Fitting a helical minibinder to a ComF family protein

How does a small protein grip a surface that mixes arginines and lysines with hydroxyl groups and hydrophobic patches? Polar groups must be repaid for the water they give up, while nonpolar ones need a close fit. That is the problem posed by this site on a ComF family protein from an uncultured Clostridium species.

The target sequence is: MEGLGIVKYLFNCLLEIVYPRAYKCISCKMDIDEDVLCSKCLSQSSEANGSYKTLDIEKMYSCRYYSDSMRKLIVAYKSKKNFEVGEYFIKILIDKIEKEKIEFDLITFVPSSKVTIRKRGFDHGRYLAKGISSYFNKEIIEILYKTENSKEQKKLSAYERRKNMESAFKIIEKKSSVDGKRILFIDDILTTGYTVSICKSIIEKSYKVDIIPLTVIKSSI

The starting binder, 90 residues long and meeting the target with two helices, is: QISEEIDELEAELYEQEDNAFEDYLDRLDDLLERARRRARGLGEDEQEELFAEADEEAIELFQEYMDRQDELHQQVEEAIEELEERRASQ

Predicted structure:
């Protein structure tokens, strides 16, 4: 992977000499020197400092708050496979980990369904986790997979809905030893923490681990 | 013929997933805008309670979106299985 990254880097440098790249702000479309957003559009979203408590999670980390400009990045990344936005998300995840001095031994992520992976050609969580893994030289471990086992039930109670979601995630049998480890858990790009709360509960029933949730964009105030 | 039907079914699924995601984002935008408007002129304690309520609503919106996504995926997987069975019988 590193060798491929070096080749890609050198190739892009050659292209910029011959055909200088013009970046456009994904939100407002103005020309910019680098990045995916101009400073005005970026300022619509505040950095999320520190950690916060949500649901049954005592310490959750997020990089930025949701905004109109962040919505446009999310759509560009998820629907249009904009990997420049993907690289931006990895960059701010790394910056957040360093700023908060988050210590971890392993990386895992919220698994995408098989249908979602087929649609996009890749797994969002794996992509983000790979960027973090490469930078910090930490191993990615897959602990869960997601099934398509959803029931047609409207008007479920909160308890019943949570139980239904819990049944959609399964432990991958036979893992590397993870007991006693601190695991950085990469949630979806935009989340409330609900999915990671469920995943954390399932993992902690099987393993004695310290789960550290991290996401790109906090969907709440 | 059946391969074309599967391709069309998957394309329709992907469009419905994109629509469901944008619907979720529209509702999230409305929720957060309403919460910010109501917070104007309130004291800190009242704002904290308001934002806690908004967070609970955002969780419900996310749950509804996840349920919709899972439903779409299951419907398509079942439809593909039926088409594959029909293909094997022809």
């Amino acid at each position: 992977m590193e060798g491929l990254g070096i080749v890609k880097y050198l190739f892009n440098c050659l292209l910029e000499i011959v055909y200088p790249r013009a970046y456009k702000c994904i939100s407002c479309k103005m020309d910019i020197d680098e990045d995916v957003l101009c400073s005005k559009c970026l300022s619509q979203s505040s950095e999320a400092n520190g950690s916060y408590k949500t649901l049954d999670i005592e310490k959750m980390y997020s990089c930025r708050y949701y905004s109109d400009s962040m919505r446009k990045l999310i759509v560009a990344y998820k629907s249009k496979k904009n990997f420049e936005v993907g690289e931006y998300f990895i960059k701010i995840l790394i910056d957040k980990i360093e700023k908060e001095k988050i210590e971890f031994d392993l990386i895992t992520f919220v698994p995408s369904s098989k249908v979602t992976i087929r649609k996009r050609g890749f797994d969002h969580g794996r992509y983000l986790a790979k960027g973090i893994s490469s930078y910090f030289n930490k191993e990615i471990i897959e602990i869960l997979y997601k099934t398509e086992n959803s029931k047609e039930q409207k008007k479920l109670s909160a308890y019943e809905r949570r139980k239904n979601m819990e049944s959609a995630f399964k432990i991958i049998e036979k893992k590397s030893s993870v007991d006693g480890k601190r695991i950085l858990f990469i949630d979806d790009i935009l989340t409330t923490g609900y999915t990671v709360s469920i995943c954390k509960s399932i993992i902690e029933k099987s393993y004695k681990v310290d789960i550290i949730p991290l996401t790109v964009i906090k969907s709440s105030i | 013929q059946i391969s074309e039907e599967i391709d069309e079914l998957e394309a329709e699924l992907y469009e419905q997933e994109d629509n469901a995601f944008e619907d979720y984002l529209d509702r999230l935008d409305d929720l957060l805008e309403r919460a910010r408007r109501r917070a104007r002129g309130l004291g800190e304690d009242e704002q904290e309670e308001l934002f806690a309520e908004a967070d609970e609503e955002a969780i419900e919106l996310f749950q509804e979106y996840m349920d919709r996504q899972d439903e779409l995926h299951q419907q398509v997987e079942e439809a593909i299985e039926e088409l594959e069975e029909r293909r094997a019988s022809q």

All structures and binding effects here are computed predictions, not measurements. Each variant is compared with its parent, the best design up to that point.

What do the binder changes Phe62→Glu, Gln63→Ile and Val76→Phe mean for binding? They enhance predicted binding, and this variant becomes the parent. Where Phe62 rested against target Thr192 and Tyr194, Glu62 hydrogen bonds to target Thr191 and Thr192, including the latter's backbone. Such donors plausibly suit a carboxylate. Ile63 stays against target Arg161 and Tyr194 without glutamine's hydrogen bond, and Phe76 reaches target Val115. Any of the three could contribute.

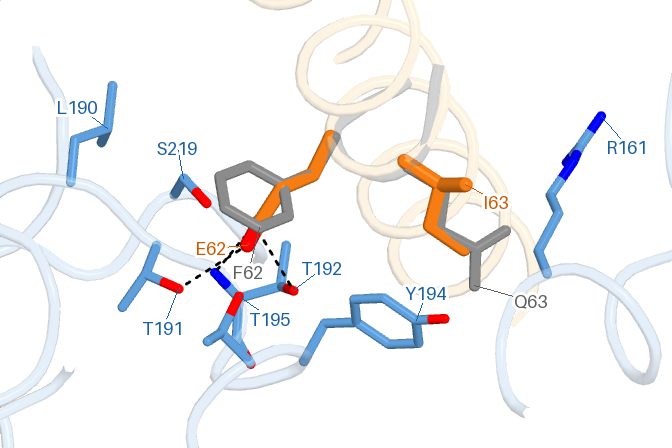
Phe62→Glu and Gln63→Ile near target Arg161, Thr191, Thr192 and Tyr194, with old side chains gray, new ones orange and target residues blue. Each close-up shows one of several predicted models, with close polar atoms joined by dashes; some don't hold up in repeat predictions, and the text doesn't count them.

Do Asp26→Tyr, Asp29→Glu and Asp70→Tyr strengthen binding? No, predicted binding gets far weaker, and the variant cannot be placed reliably. In the parent, Asp26 and Asp29 form salt bridges with target Arg71, and Asp70 with target Lys146. Removing two of these charges and lengthening the third side chain probably spoils the pairing.

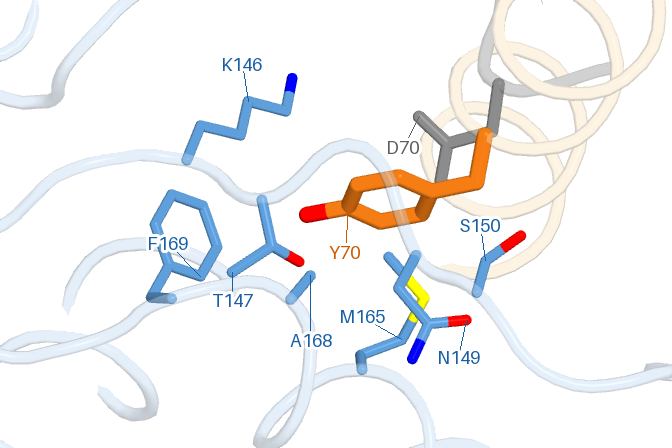
Asp70→Tyr near target Lys146, Asn149 and Met165.

Do Glu17→Arg and Glu62→Leu reduce the binder's affinity? Yes, modelled affinity falls steeply, leaving the bound arrangement uncertain. The parent's Glu17 pairs with target Lys119 and Arg120, which would likely repel an arginine. Leucine, meanwhile, cannot accept the hydrogen bonds that Glu62 receives from the target threonines.

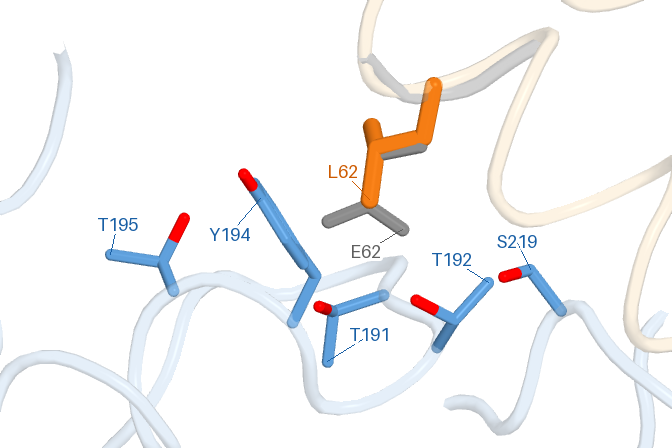
Glu62→Leu, laid onto the parent's pose, near target Thr191 and Thr192.

If Leu25→Phe, Ile59→Met and Asp70→Glu were made, would binding suffer? Yes, it is predicted to suffer badly. In the parent, Leu25 lies against target Tyr66 and Arg71, Ile59 meets target Leu55, Thr192 and Tyr194, and Asp70 pairs with target Lys146. Each change keeps its chemical class, so shape may be the trouble, but no dependable structure shows this.

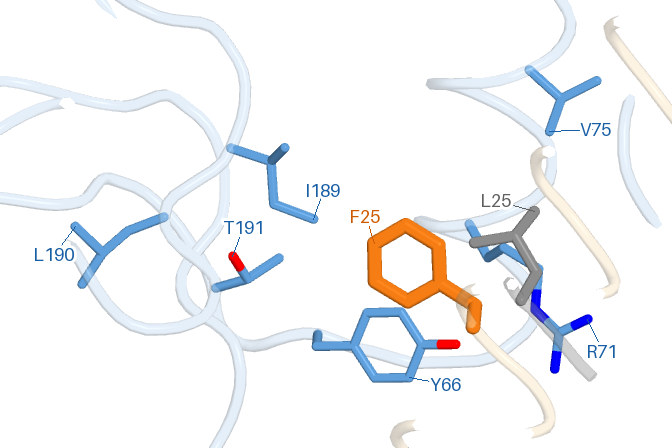
Leu25→Phe near target Tyr66, Arg71 and Val75.

What follows for binding from Asp18→Glu, Glu22→Leu and Glu77→Arg? Predicted binding is reduced. Binder positions 18 and 22 only graze the target, before and after. Arg77 trades glutamate's contacts with target Val115 and Arg118 for a salt bridge to target Glu148, and binder His73 loses its hydrogen bond to target Ser113. The new pairing apparently does not repay the losses.

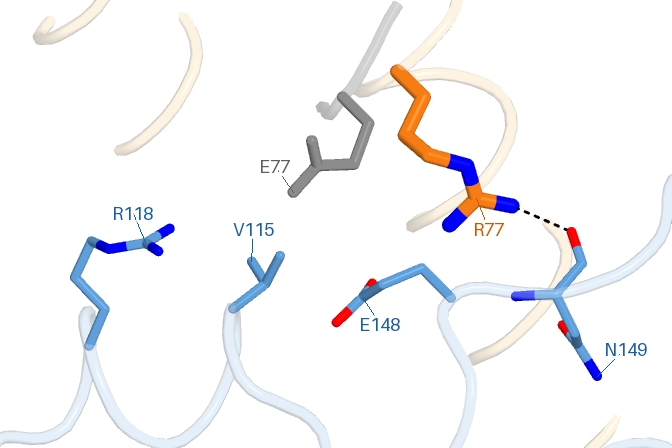
Glu77→Arg near target Val115, Arg118 and Glu148.

Do Phe21→Tyr, Leu25→Asp and Glu62→Thr tighten the binder's hold? No, computed binding is much weaker, with no trustworthy placement. The parent's Phe21 leans on target Ile74 and Lys78, and its Leu25 on target Tyr66 and Arg71. More polar replacements may suit these contacts poorly, and Thr62 may be too short to reach the target threonines.

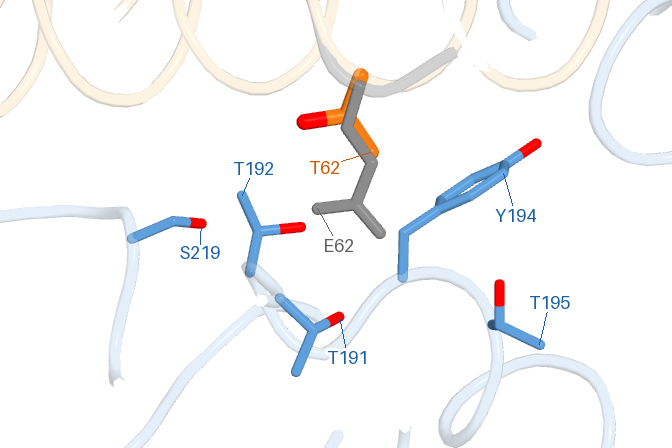
Glu62→Thr, laid onto the parent's pose, near target Thr191 and Thr192.

Do Asp26→Phe, Glu60→Met and Glu62→Tyr lower affinity? Yes, predicted affinity drops sharply. Phe26 forfeits the salt bridge to target Arg71, and Met60 loses an already marginal contact. Tyr62 touches target Tyr194 and hydrogen bonds to target Thr195, abandoning Thr191 and Thr192. A bond to another threonine seems insufficient compensation.

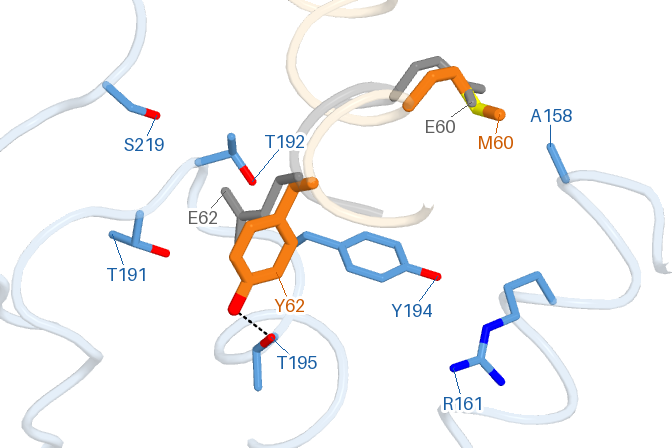
Glu62→Tyr and Glu60→Met near target Arg161, Thr192, Tyr194 and Thr195.

With Leu25→Arg, Asp29→Ser and Leu32→Val, would binding suffer? Yes, severely in the prediction, and the binder's position becomes doubtful. All three parent residues contact target Tyr66, and Leu32 also meets target Ile221. Shorter side chains may uncover this patch, while adding a positive charge and removing a negative one beside target Arg71 probably compounds the harm.

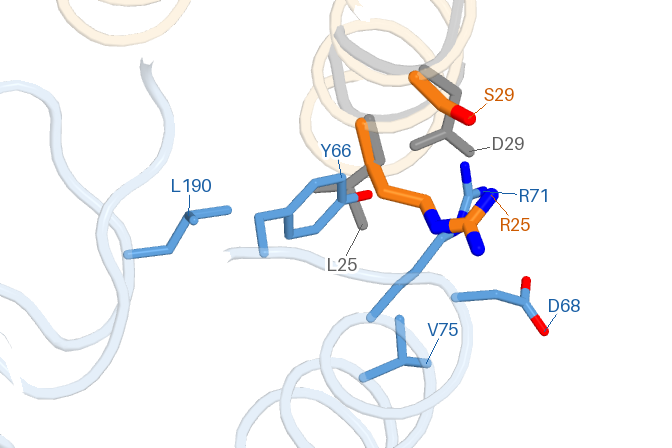
Leu25→Arg and Asp29→Ser, laid onto the parent's pose, near target Tyr66 and Arg71.

What is the effect of Tyr14→Phe and Glu62→Pro? Modelled binding is reduced. The ring at binder position 14 shifts from target Lys119 to Arg120. Pro62 loses glutamate's hydrogen bonds and merely brushes target Thr192. Proline may also distort the helix, which would fit binder Ile59 leaving target Thr192 and binder Phe76 leaving target Val115.

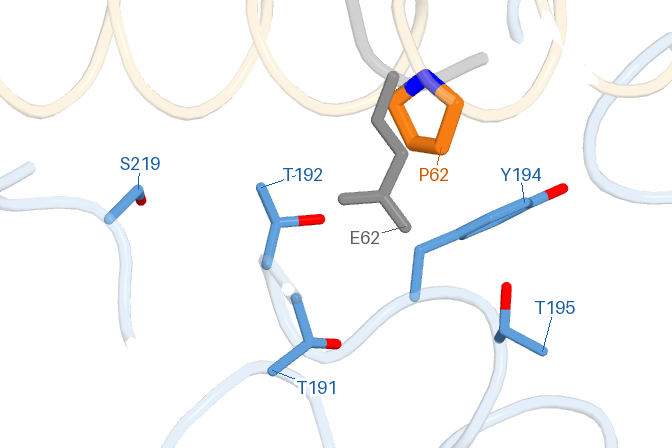
Glu62→Pro near target Thr191, Thr192 and Tyr194.

Do Tyr14→Asp, Ala58→Asn and Leu72→Ile strengthen binding? Yes, predicted binding is stronger, and all three pass into the new parent. Asp14 adds a salt bridge to target Lys119, which tyrosine only rested against. Asn58 reaches further than alanine, settling against target Thr192 and hydrogen bonding to the backbone of target Ser219. Binder position 72 has no lasting target contact either way, so the new polar links are the likelier cause.

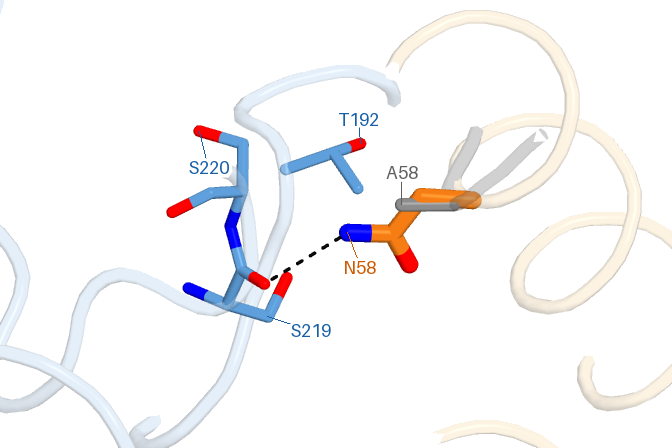
Ala58→Asn near target Thr192, Ser219 and Ser220.

Do Leu28→Tyr and Leu32→Tyr reduce affinity? Yes, computed affinity declines. Tyr28 keeps contact with target Tyr66 and adds a hydrogen bond to the backbone of target Ser219. Tyr32 keeps target Ile221 but loses Tyr66, and binder Ile59 leaves target Tyr194. The two larger rings may disturb how the helices sit.

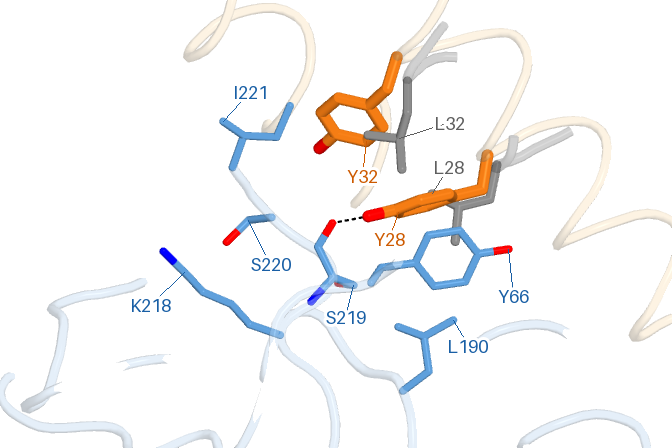
Leu28→Tyr and Leu32→Tyr near target Tyr66, Ser219 and Ile221.

If Leu25→Ala, Leu32→Ile and Glu62→Gln were made, would binding suffer? Yes, it is expected to. Ala25 loses leucine's contact with target Tyr66 and the backbone hydrogen bond to target Arg71, whereas Ile32 keeps its partners. Gln62 still bonds to target Thr192 but no longer to Thr191. Lost bulk at binder position 25 and lost charge at 62 are both plausible causes.

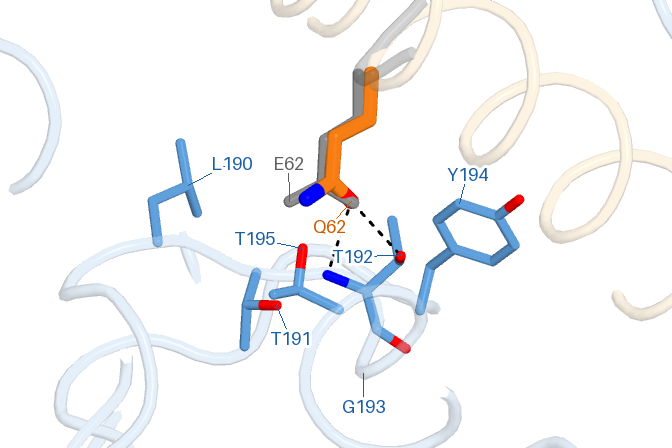
Glu62→Gln near target Thr191, Thr192 and Gly193.

What do Ile63→Gly, Met66→Phe and Ile72→Leu do to binding? Predicted binding is essentially unaltered, so the parent stays. Binder positions 63 and 66 both lose target Tyr194, but the Gly63 backbone bonds to target Arg161 and Phe66 retains target Met165. Leu72 stays off the interface. Gains elsewhere, such as binder Glu22 pairing with target Arg71, may offset losses that include Glu62's bond to target Thr191.

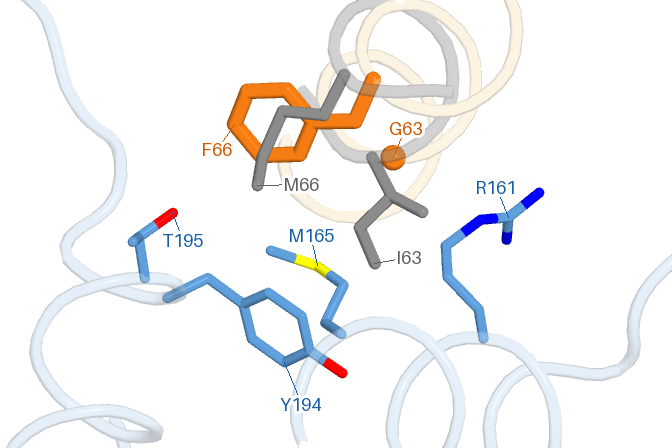
Met66→Phe and Ile63→Gly near target Arg161, Met165 and Tyr194.

Do Phe51→Trp and Gln74→Leu strengthen binding? No, modelled binding stays about the same, and neither is kept. Trp51 meets target Ile221 just as phenylalanine does, while Leu74 gives up glutamine's contact with target Ser150. The larger ring seems to add little, and the lost contact to cost little.

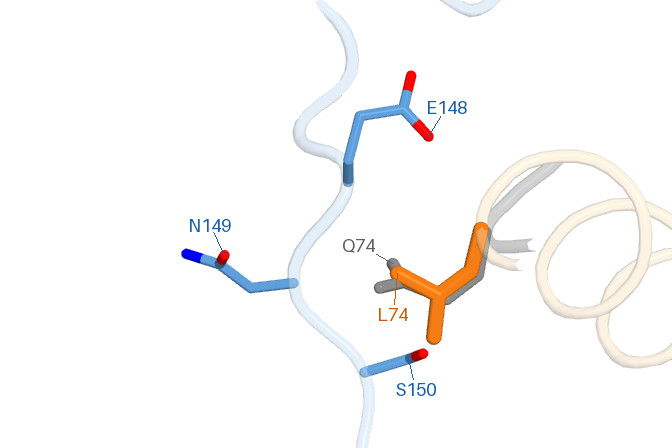
Gln74→Leu near target Glu148, Asn149 and Ser150.

Do Glu49→Arg, Ile63→Leu and Asp70→Gln reduce affinity? No, predicted affinity is left roughly as it is, and the parent remains. Binder position 49 lies outside the interface. Leu63 extends beyond target Tyr194 to Arg161, Arg162 and Met165, while Gln70 drops the salt bridge to target Lys146. That bridge appears dispensable, at least alongside these added contacts.

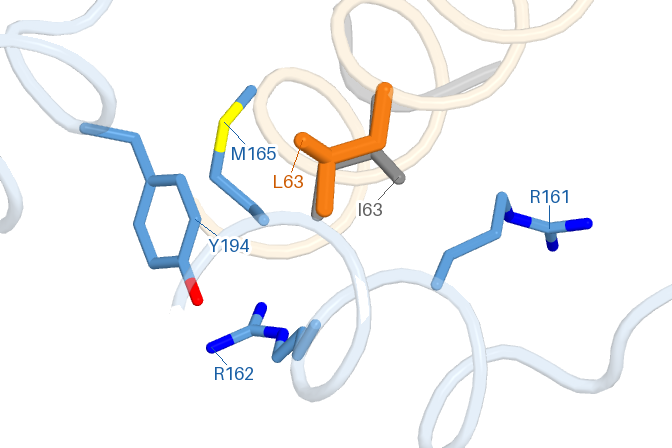
Ile63→Leu near target Arg161, Arg162, Met165 and Tyr194.

With Glu10→Ala, Leu32→Phe and Glu77→Asp, would binding suffer? No, it is predicted to hold steady, and the parent stands. Glu10 has no stable target contact to lose, and Asp77 retains target Val115, though it sits near the like charge of target Glu148. Phe32 keeps target Tyr66 and Ile221 and adds Ser220, suggesting that a ring can fit here.

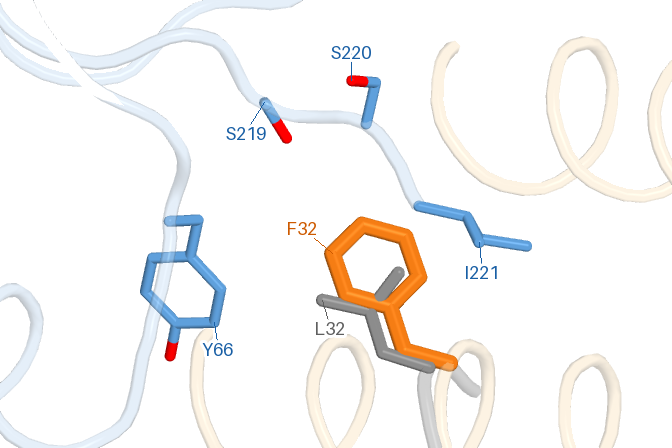
Leu32→Phe near target Tyr66, Ser220 and Ile221.

What is the consequence of Arg36→Gln, His73→Asn and Glu77→Gln? Computed binding is about unchanged, and none is carried forward. Binder position 36 stays clear of the target. Asn73 moves histidine's hydrogen bond from target Ser113 to Thr116, and Gln77 loosens its contact with target Val115. This end of the interface seems to accept some polar exchanges.

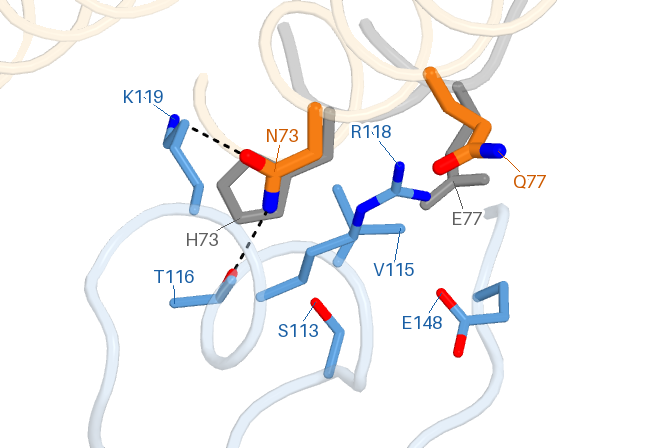
His73→Asn and Glu77→Gln near target Ser113, Val115 and Thr116.

Do Phe21→Leu and Asp55→Phe strengthen binding? Yes, predicted binding improves, and both are kept. Leu21 retains target Lys78 and exchanges target Ile74 for Val75. Binder Phe55 gives up aspartate's hydrogen bond to the backbone of target Ile221 and lies against target Leu55 and Thr192. Covering nonpolar surface may be worth more than that bond, though neither change is tested alone.

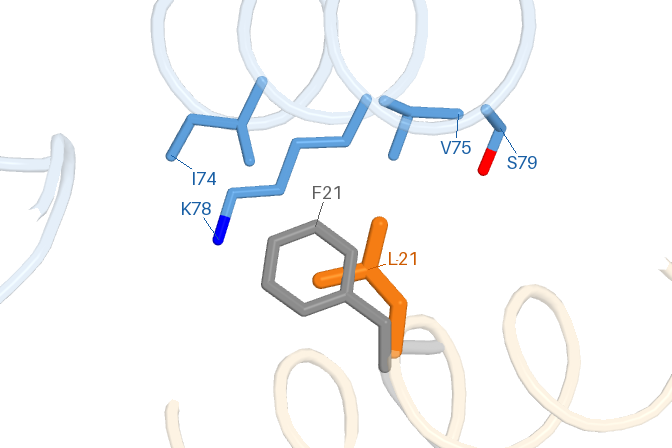
Phe21→Leu near target Ile74, Val75 and Lys78.

That variant is the best overall and is predicted to bind far better than the start. It carries Tyr14→Asp, Phe21→Leu, Asp55→Phe, Ala58→Asn, Phe62→Glu, Gln63→Ile, Leu72→Ile and Val76→Phe.

Its sequence is: QISEEIDELEAELDEQEDNALEDYLDRLDDLLERARRRARGLGEDEQEELFAEAFEENIELEIEYMDRQDEIHQQFEEAIEELEERRASQ

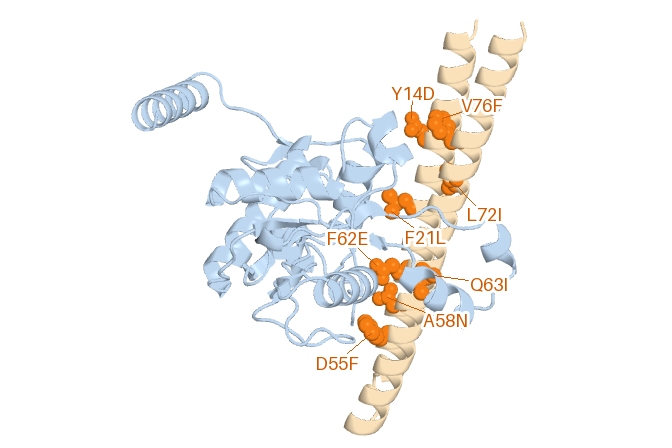
The final complex, with the target pale blue, the binder pale orange and side chains that differ from the start as orange spheres.

So what does this target want? Because the changes come in groups, each position's role is an inference. On the binder's first helix, the predictions favor acids at 14 and 17 facing target Lys119 and Arg120, and aspartates at 26 and 29 facing target Arg71. They also favor leucine at 21 against target Val75 and Lys78, and leucines at 25, 28 and 32 around target Tyr66, with phenylalanine tolerated at 32.

On the second helix, they favor Glu62 bonded to target Thr191 and Thr192, with Asn58 reaching target Ser219. Nonpolar side chains at binder positions 55, 59 and 63 cover target Leu55, Thr192 and Tyr194, and binder Phe76 covers target Val115. Binder positions 51, 63, 70 and 73 allow some latitude.

The predictions disfavor every variant that replaces binder Glu62, Leu25, Asp26 or Asp29, as well as those placing arginine opposite the target's basic residues or tyrosines at both 28 and 32.